Interviewer: The target is CooC, an accessory protein of the CO dehydrogenase/acetyl-CoA synthase complex.

Target sequence: MPKLLVCGRGGSGKSTLVALLAQCLGEEGKVLVVDADESNLGLGTMLRLQPPEKTLMDYLGGKPAVREKLMAALRGSGDEKVQMFAEKTTIDDLPPECMYGNGQVAWVRIGKIEHVMEGCACPMGALARSFLNNLIVGKDEWVLVDTEAGVEHFGRGVLEGVDAVLLVAEPSHESVVLVDKAISLCREAGKRHAVVLNKVVEEAEPVLKKMLAERGVEASGVLPYSPAISWANLWGEPLEGGLMGSEINALVGKIKGLVGLI

Starting minibinder: QEPPNKYDVIEILLSMAEDLEENKGGEDGDELRAEMKELLSLAARHFEKNGQYQEADYLRDVLEDFAKGDDGNLEEKIAELANF

Here is the predicted structure of the unmutated complex.
Amino acid sequence: MPKLLVCGRGGSGKSTLVALLAQCLGEEGKVLVVDADESNLGLGTMLRLQPPEKTLMDYLGGKPAVREKLMAALRGSGDEKVQMFAEKTTIDDLPPECMYGNGQVAWVRIGKIEHVMEGCACPMGALARSFLNNLIVGKDEWVLVDTEAGVEHFGRGVLEGVDAVLLVAEPSHESVVLVDKAISLCREAGKRHAVVLNKVVEEAEPVLKKMLAERGVEASGVLPYSPAISWANLWGEPLEGGLMGSEINALVGKIKGLVGLI
Amino acid sequence: QEPPNKYDVIEILLSMAEDLEENKGGEDGDELRAEMKELLSLAARHFEKNGQYQEADYLRDVLEDFAKGDDGNLEEKIAELANF
């Protein structure tokens, strides 16, 4: 059942956290990483996975085909549903051209807007929501959705397709302000959420916790700044297994409680 | 497995508006313009069926402006639906 949306501003270490969570959860079962963050060019490298041959958008026939499916639903009488994917699809049912995996962790890419023009939109939110809603997550399986930073992206429909949101903040005033705003949006949507502090150095931890406590927020996890991760990212290298293992294991326990598995 | 929500409708409207702008004056421009008119009408009807009357009325105004040729800020008008 658990589909987890991972959000954070650029530079928060959001995608690194997705990779570390996927490695940890993948030891117990299967993890599907859904890549909805166009700026995240390094996710495959961190996971030691090649990109899939096709995005989900490409698999469906591209932007015009996805648009036509939405238009068909609008032309119907009231109860028409958006039908982009077969109902009750499991991770193992995914087309091999859309997925690349190693038996523990696999990933798919939604498909990004190709244009940089302002106002350009693809029906990516509708596609992602349809995919997630039709995806059956088995026992000991997880879905991690890595999405673009910023709270304004919560309104694109992906939020409704997940069970909970993990909000990633690094030591900065801007990150604390954005987390507070994102919490408000999650509460308005009735969506379960937790806050994780990332890239925390010893001197900053009490300051960050105080800033969050002043806003009525308690972090569910604290991940230290890691020179090993920074070094791997600098050189474009995969993440070593077991990095921050005790912190990640503790965070996984909190996430399982959040989604009602324990 | 759900009907289109407001954001699905916004996404498809913006996608069509972008295609229309890219093909302005091209061979497909008149056909895309007709499709845009149809889509705006369908979207307004969809919102009305779902009790979203402010969105429906707003889109009918947008459709009226578009039909008169006042489509210089169509994408901005469509994006405004997110604020309702």

Designer: All structures and changes in binding described here are predicted, not measured.

Interviewer: The first step changes the binder's first helix: E to M at position 11 and E to W at position 18. What happens?

Designer: It ranks far worse, and no reliable binding pose emerges. The binder's E11 had hydrogen bonded to the target backbone at M124, G125 and A126, and its E18 formed a salt bridge with target K63. Neither replacement has a carboxylate for those roles, so either could be responsible.

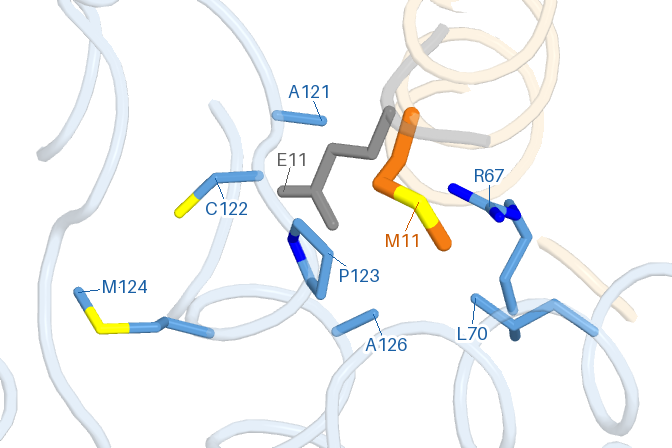
E to M at binder position 11, near target P123, M124 and A126, with the old side chain gray, the new one orange and target residues blue. These views use one predicted model apiece and draw its polar contacts as dashes; only those that persist from model to model count as bonds in the text.

Interviewer: What about P to Q at position 3 and P to L at position 4, in the opening loop?

Designer: That comes out ahead in the prediction and becomes the working design. The binder's P3 only grazed the target, whereas Q3 hydrogen bonds through its backbone to target R129. L4 keeps proline's contacts with target A73, L74 and V82. Removing the prolines may let the loop settle better.

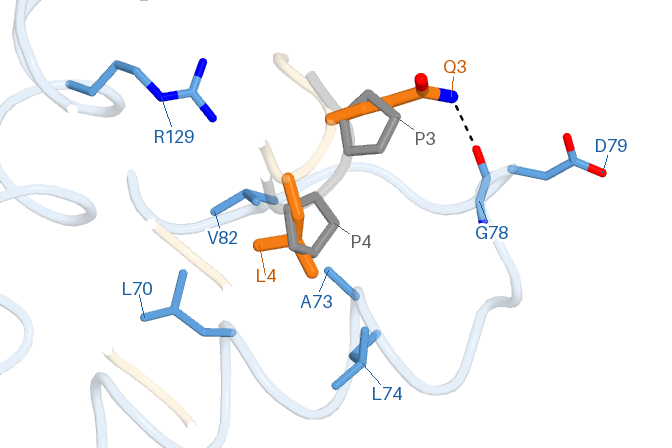
P to Q at position 3 and P to L at position 4, near target A73, L74, V82 and R129.

Interviewer: Next, L to Y at position 4, E to T at position 11 and S to N at position 15?

Designer: Far behind in the prediction, with no dependable pose. Tyrosine may crowd L4's hydrophobic site, threonine may be too short for E11's hydrogen bonds, and asparagine may disturb the binder's S15 link to target R67. Their effects can't be separated.

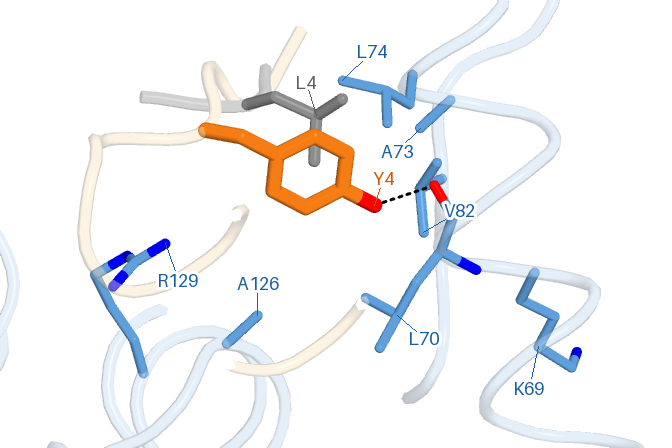
L to Y at position 4, near target A73, L74 and V82.

Interviewer: And Q to N at position 1, with Y to L at position 7 in the first helix?

Designer: The pair ranks worse. The binder's N1 finds target V82 and N134 but gives up Q1's hydrogen bonds to F85 and E87, while neighboring E2 loses its bonds to S130 and N134. L7 still meets target R156 but no longer G157, perhaps missing the ring's breadth.

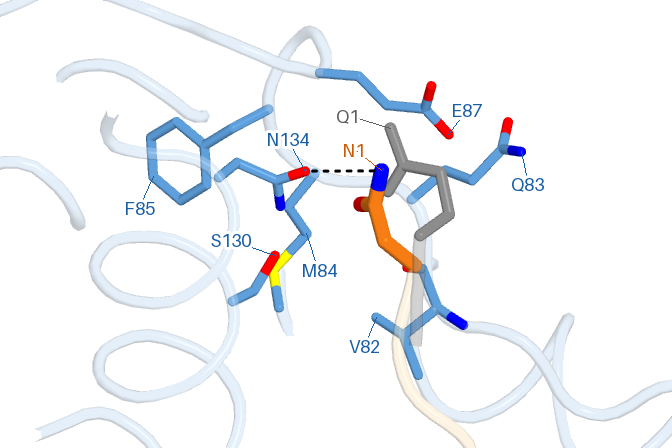
Q to N at position 1, near target V82, F85, E87 and N134.

Interviewer: How about Q to K at position 1, E to L at position 38 in the second helix, and N to Q at position 83 in the fourth?

Designer: This falls behind in the prediction. The binder's K1 abandons target K81, F85 and E87 and merely brushes N133. Uncharged L38 cannot keep the salt bridge to target R75. Position 83 had little contact to lose, so the other edits seem likelier causes.

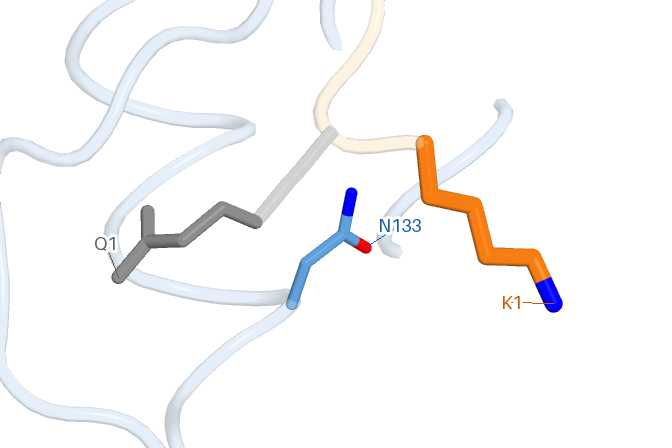
Q to K at position 1, near target N133, with the old binder laid onto the new pose.

Interviewer: What of D to E at position 8 and A to Q at position 82?

Designer: It ranks about level, so the working design stays. On the binder's first helix, the longer acid preserves the salt bridge to target R129. On the fourth, Q82 trades a backbone hydrogen bond to target R156 for contact with H153.

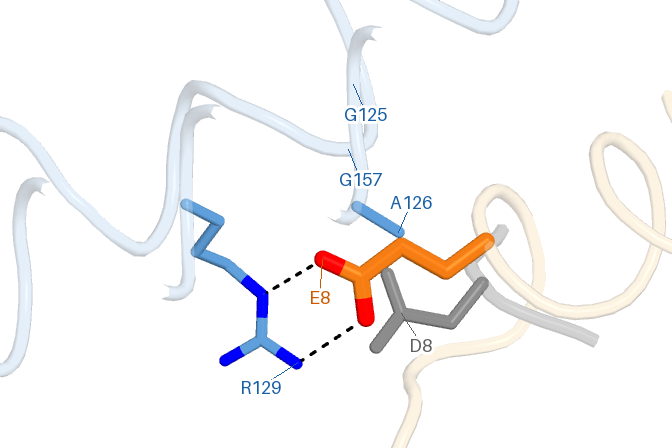
D to E at position 8, near target A126 and R129.

Interviewer: Then Y to W at position 7, I to L at position 12 and H to F at position 46?

Designer: Together they rank better, and all are carried forward. The binder's L12 touches target R67 as well as L70 and M71. F46, on the second helix, keeps target L74 and adds E80. W7 stays against target R156 but loses G157. A better nonpolar fit is plausible, though no single edit can take credit.

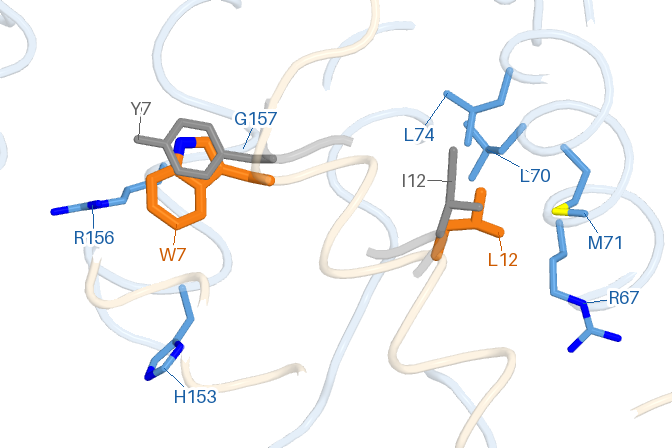
Y to W at position 7 and I to L at position 12, near target R67, L70, M71 and R156.

Interviewer: What follows from Q to N at position 1, E to L at position 2 and E to R at position 11?

Designer: The design ranks worse. The binder's N1 makes only faint contact, and L2 forfeits a salt bridge with target R129 and a hydrogen bond with N133. R11 bonds to the backbone of target H153 instead of G125. A positive side chain probably suits E11's site poorly, since backbone NH groups favor acceptors.

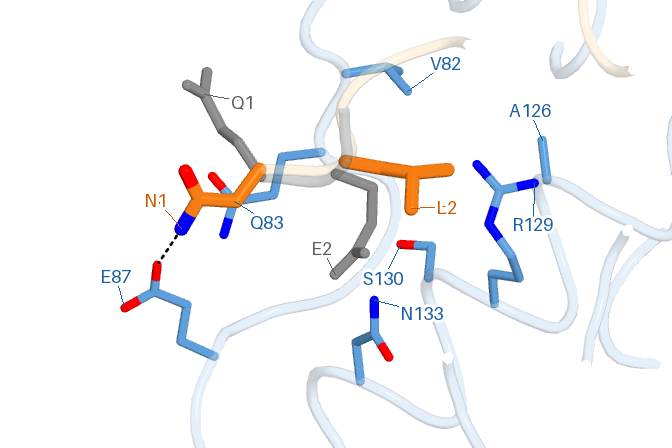
Q to N at position 1 and E to L at position 2, near target V82, R129, S130 and N133.

Interviewer: Take E to L at position 11, E to R at position 38 and L to D at position 39.

Designer: That lands far behind in the prediction. The binder's L11 touches target C122 and H153 but loses the hydrogen bond to G125. R38 puts like charge near target R75, and the salt bridge disappears. D39 still meets target M71, now offering a charge to a nonpolar side chain. Each could contribute.

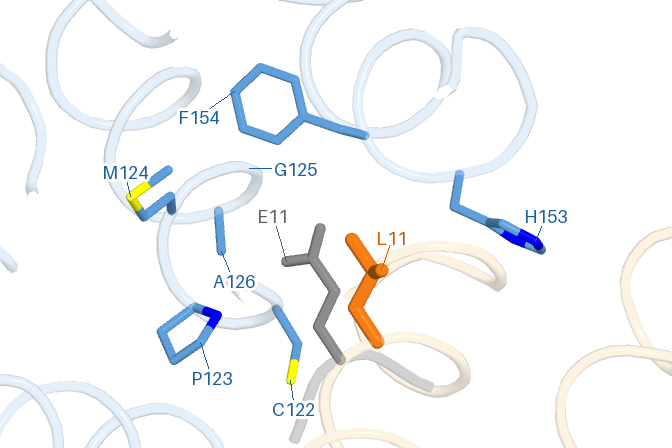
E to L at position 11, near target C122, G125 and H153.

Interviewer: And Q to L at position 1, D to G at position 8 and K to R at position 49?

Designer: Worse in the ranking. The binder's G8 has no side chain to pair with target R129 and may loosen the helix, making it the main suspect. L1 still touches target K81 and Q83. R49, on the second helix, retains the salt bridge to target E80 but drops a hydrogen bond to G78.

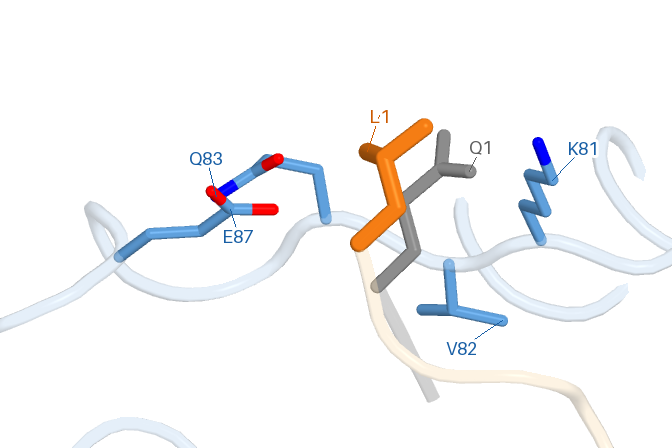
Q to L at position 1, near target K81, Q83 and E87.

Interviewer: How do L to K at position 12 and E to Q at position 22 fare?

Designer: They rank far worse, and the model cannot place the binder reliably. Its E22, on the first helix, had no lasting target contact, so suspicion falls on K12, which would bring positive charge against target L70, M71 and R67.

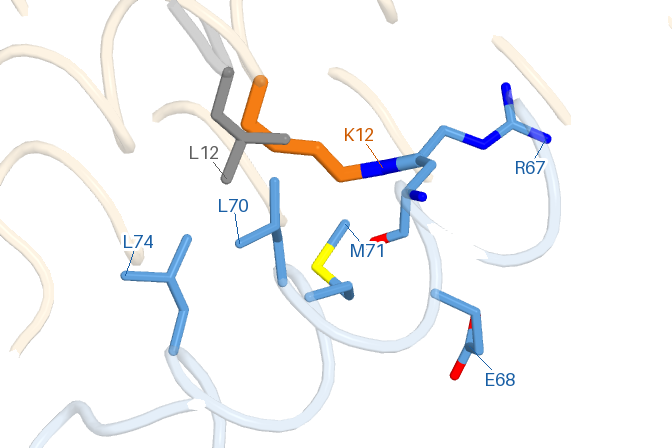
L to K at position 12, near target R67, L70 and M71.

Interviewer: What about E to Q at position 38 and F to N at position 46?

Designer: They come out behind in the prediction. The binder's neutral Q38 loses the salt bridge to target R75. Small, polar N46 still reaches target L74, but not E80. Both charge pairing and ring contact may matter.

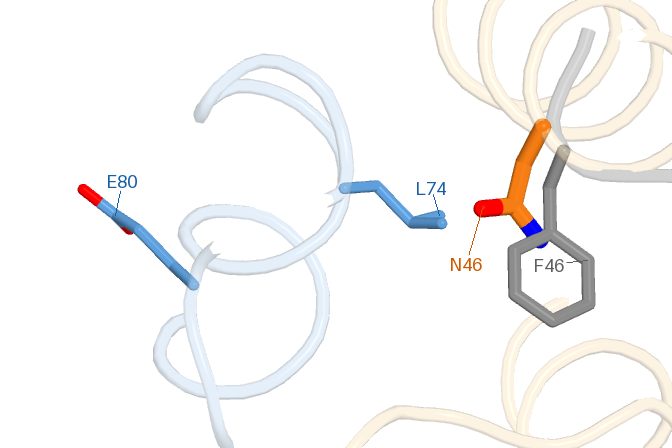
F to N at position 46, near target L74 and E80.

Interviewer: Now L to I at position 39 and A to P at position 79?

Designer: This ranks better and becomes the working design. The binder's I39 meets target M71 as leucine did, and position 79, in the fourth helix, has no stable target contact either way. Some hydrogen bonds shift around the opening loop, but the contacts don't clearly explain the gain.

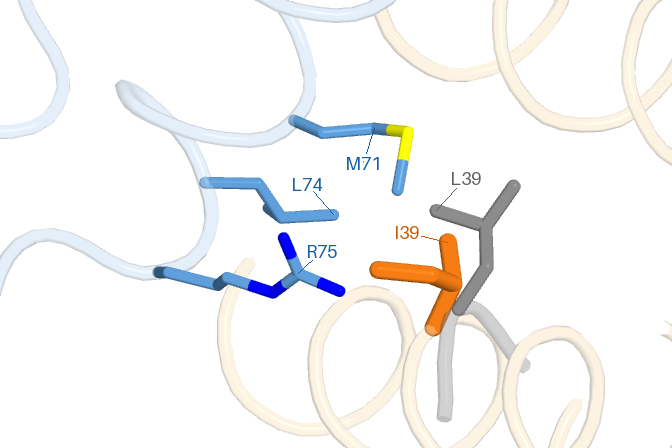
L to I at position 39, near target M71, L74 and R75.

Interviewer: And W to D at position 7, with A to K at position 43 in the second helix?

Designer: The prediction puts it far behind. The binder's W7 lay across target H153, R156 and G157, while D7 only skims G155 and R156. K43 gains a salt bridge to target E80, which apparently cannot offset losing the ring.

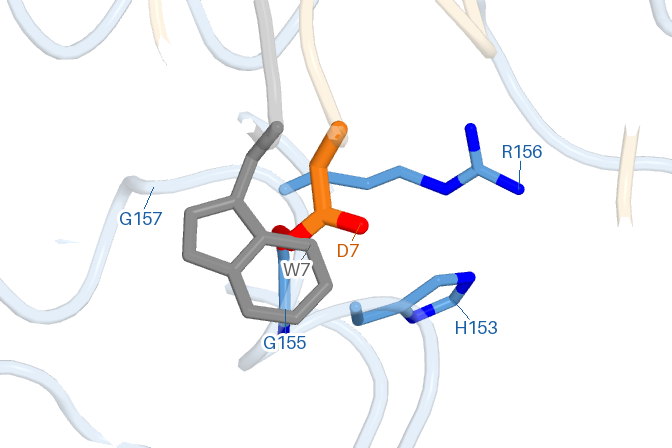
W to D at position 7, near target H153, R156 and G157.

Interviewer: Which design is best overall?

Designer: The working design, which ranks far better than the start and has a confidently predicted interface. It carries the new residues Q3, L4, W7, L12, I39, F46 and P79.

Final sequence: QEQLNKWDVIELLLSMAEDLEENKGGEDGDELRAEMKEILSLAARFFEKNGQYQEADYLRDVLEDFAKGDDGNLEEKIPELANF

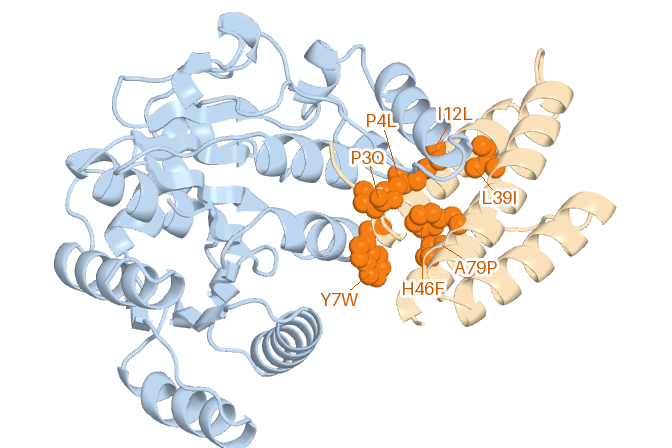
The whole final complex, with the target pale blue, the binder pale orange and side chains that differ from the start as orange spheres.

Interviewer: What does this target want from a binder?

Designer: The predictions favor nonpolar side chains at binder positions 4, 12, 39 and 46, covering target L70, M71, A73 and L74, and a broad aromatic at 7 against target R156.

They also favor acids: binder E11 for the target backbone at G125 and A126, D or E at 8 for target R129, and E38 for target R75. Binder E18 and D19 pair with target K63, and K49 with target E80. The opening loop does well with Q1 and E2 kept and its prolines replaced, lying along target E80 to Q83.

Avoid replacing E11, removing the negative charge at 8 or 38, putting charges at 12 or 39, or shrinking the rings at 7 and 46. Each such edit came with others, so these are patterns in the predictions rather than isolated effects.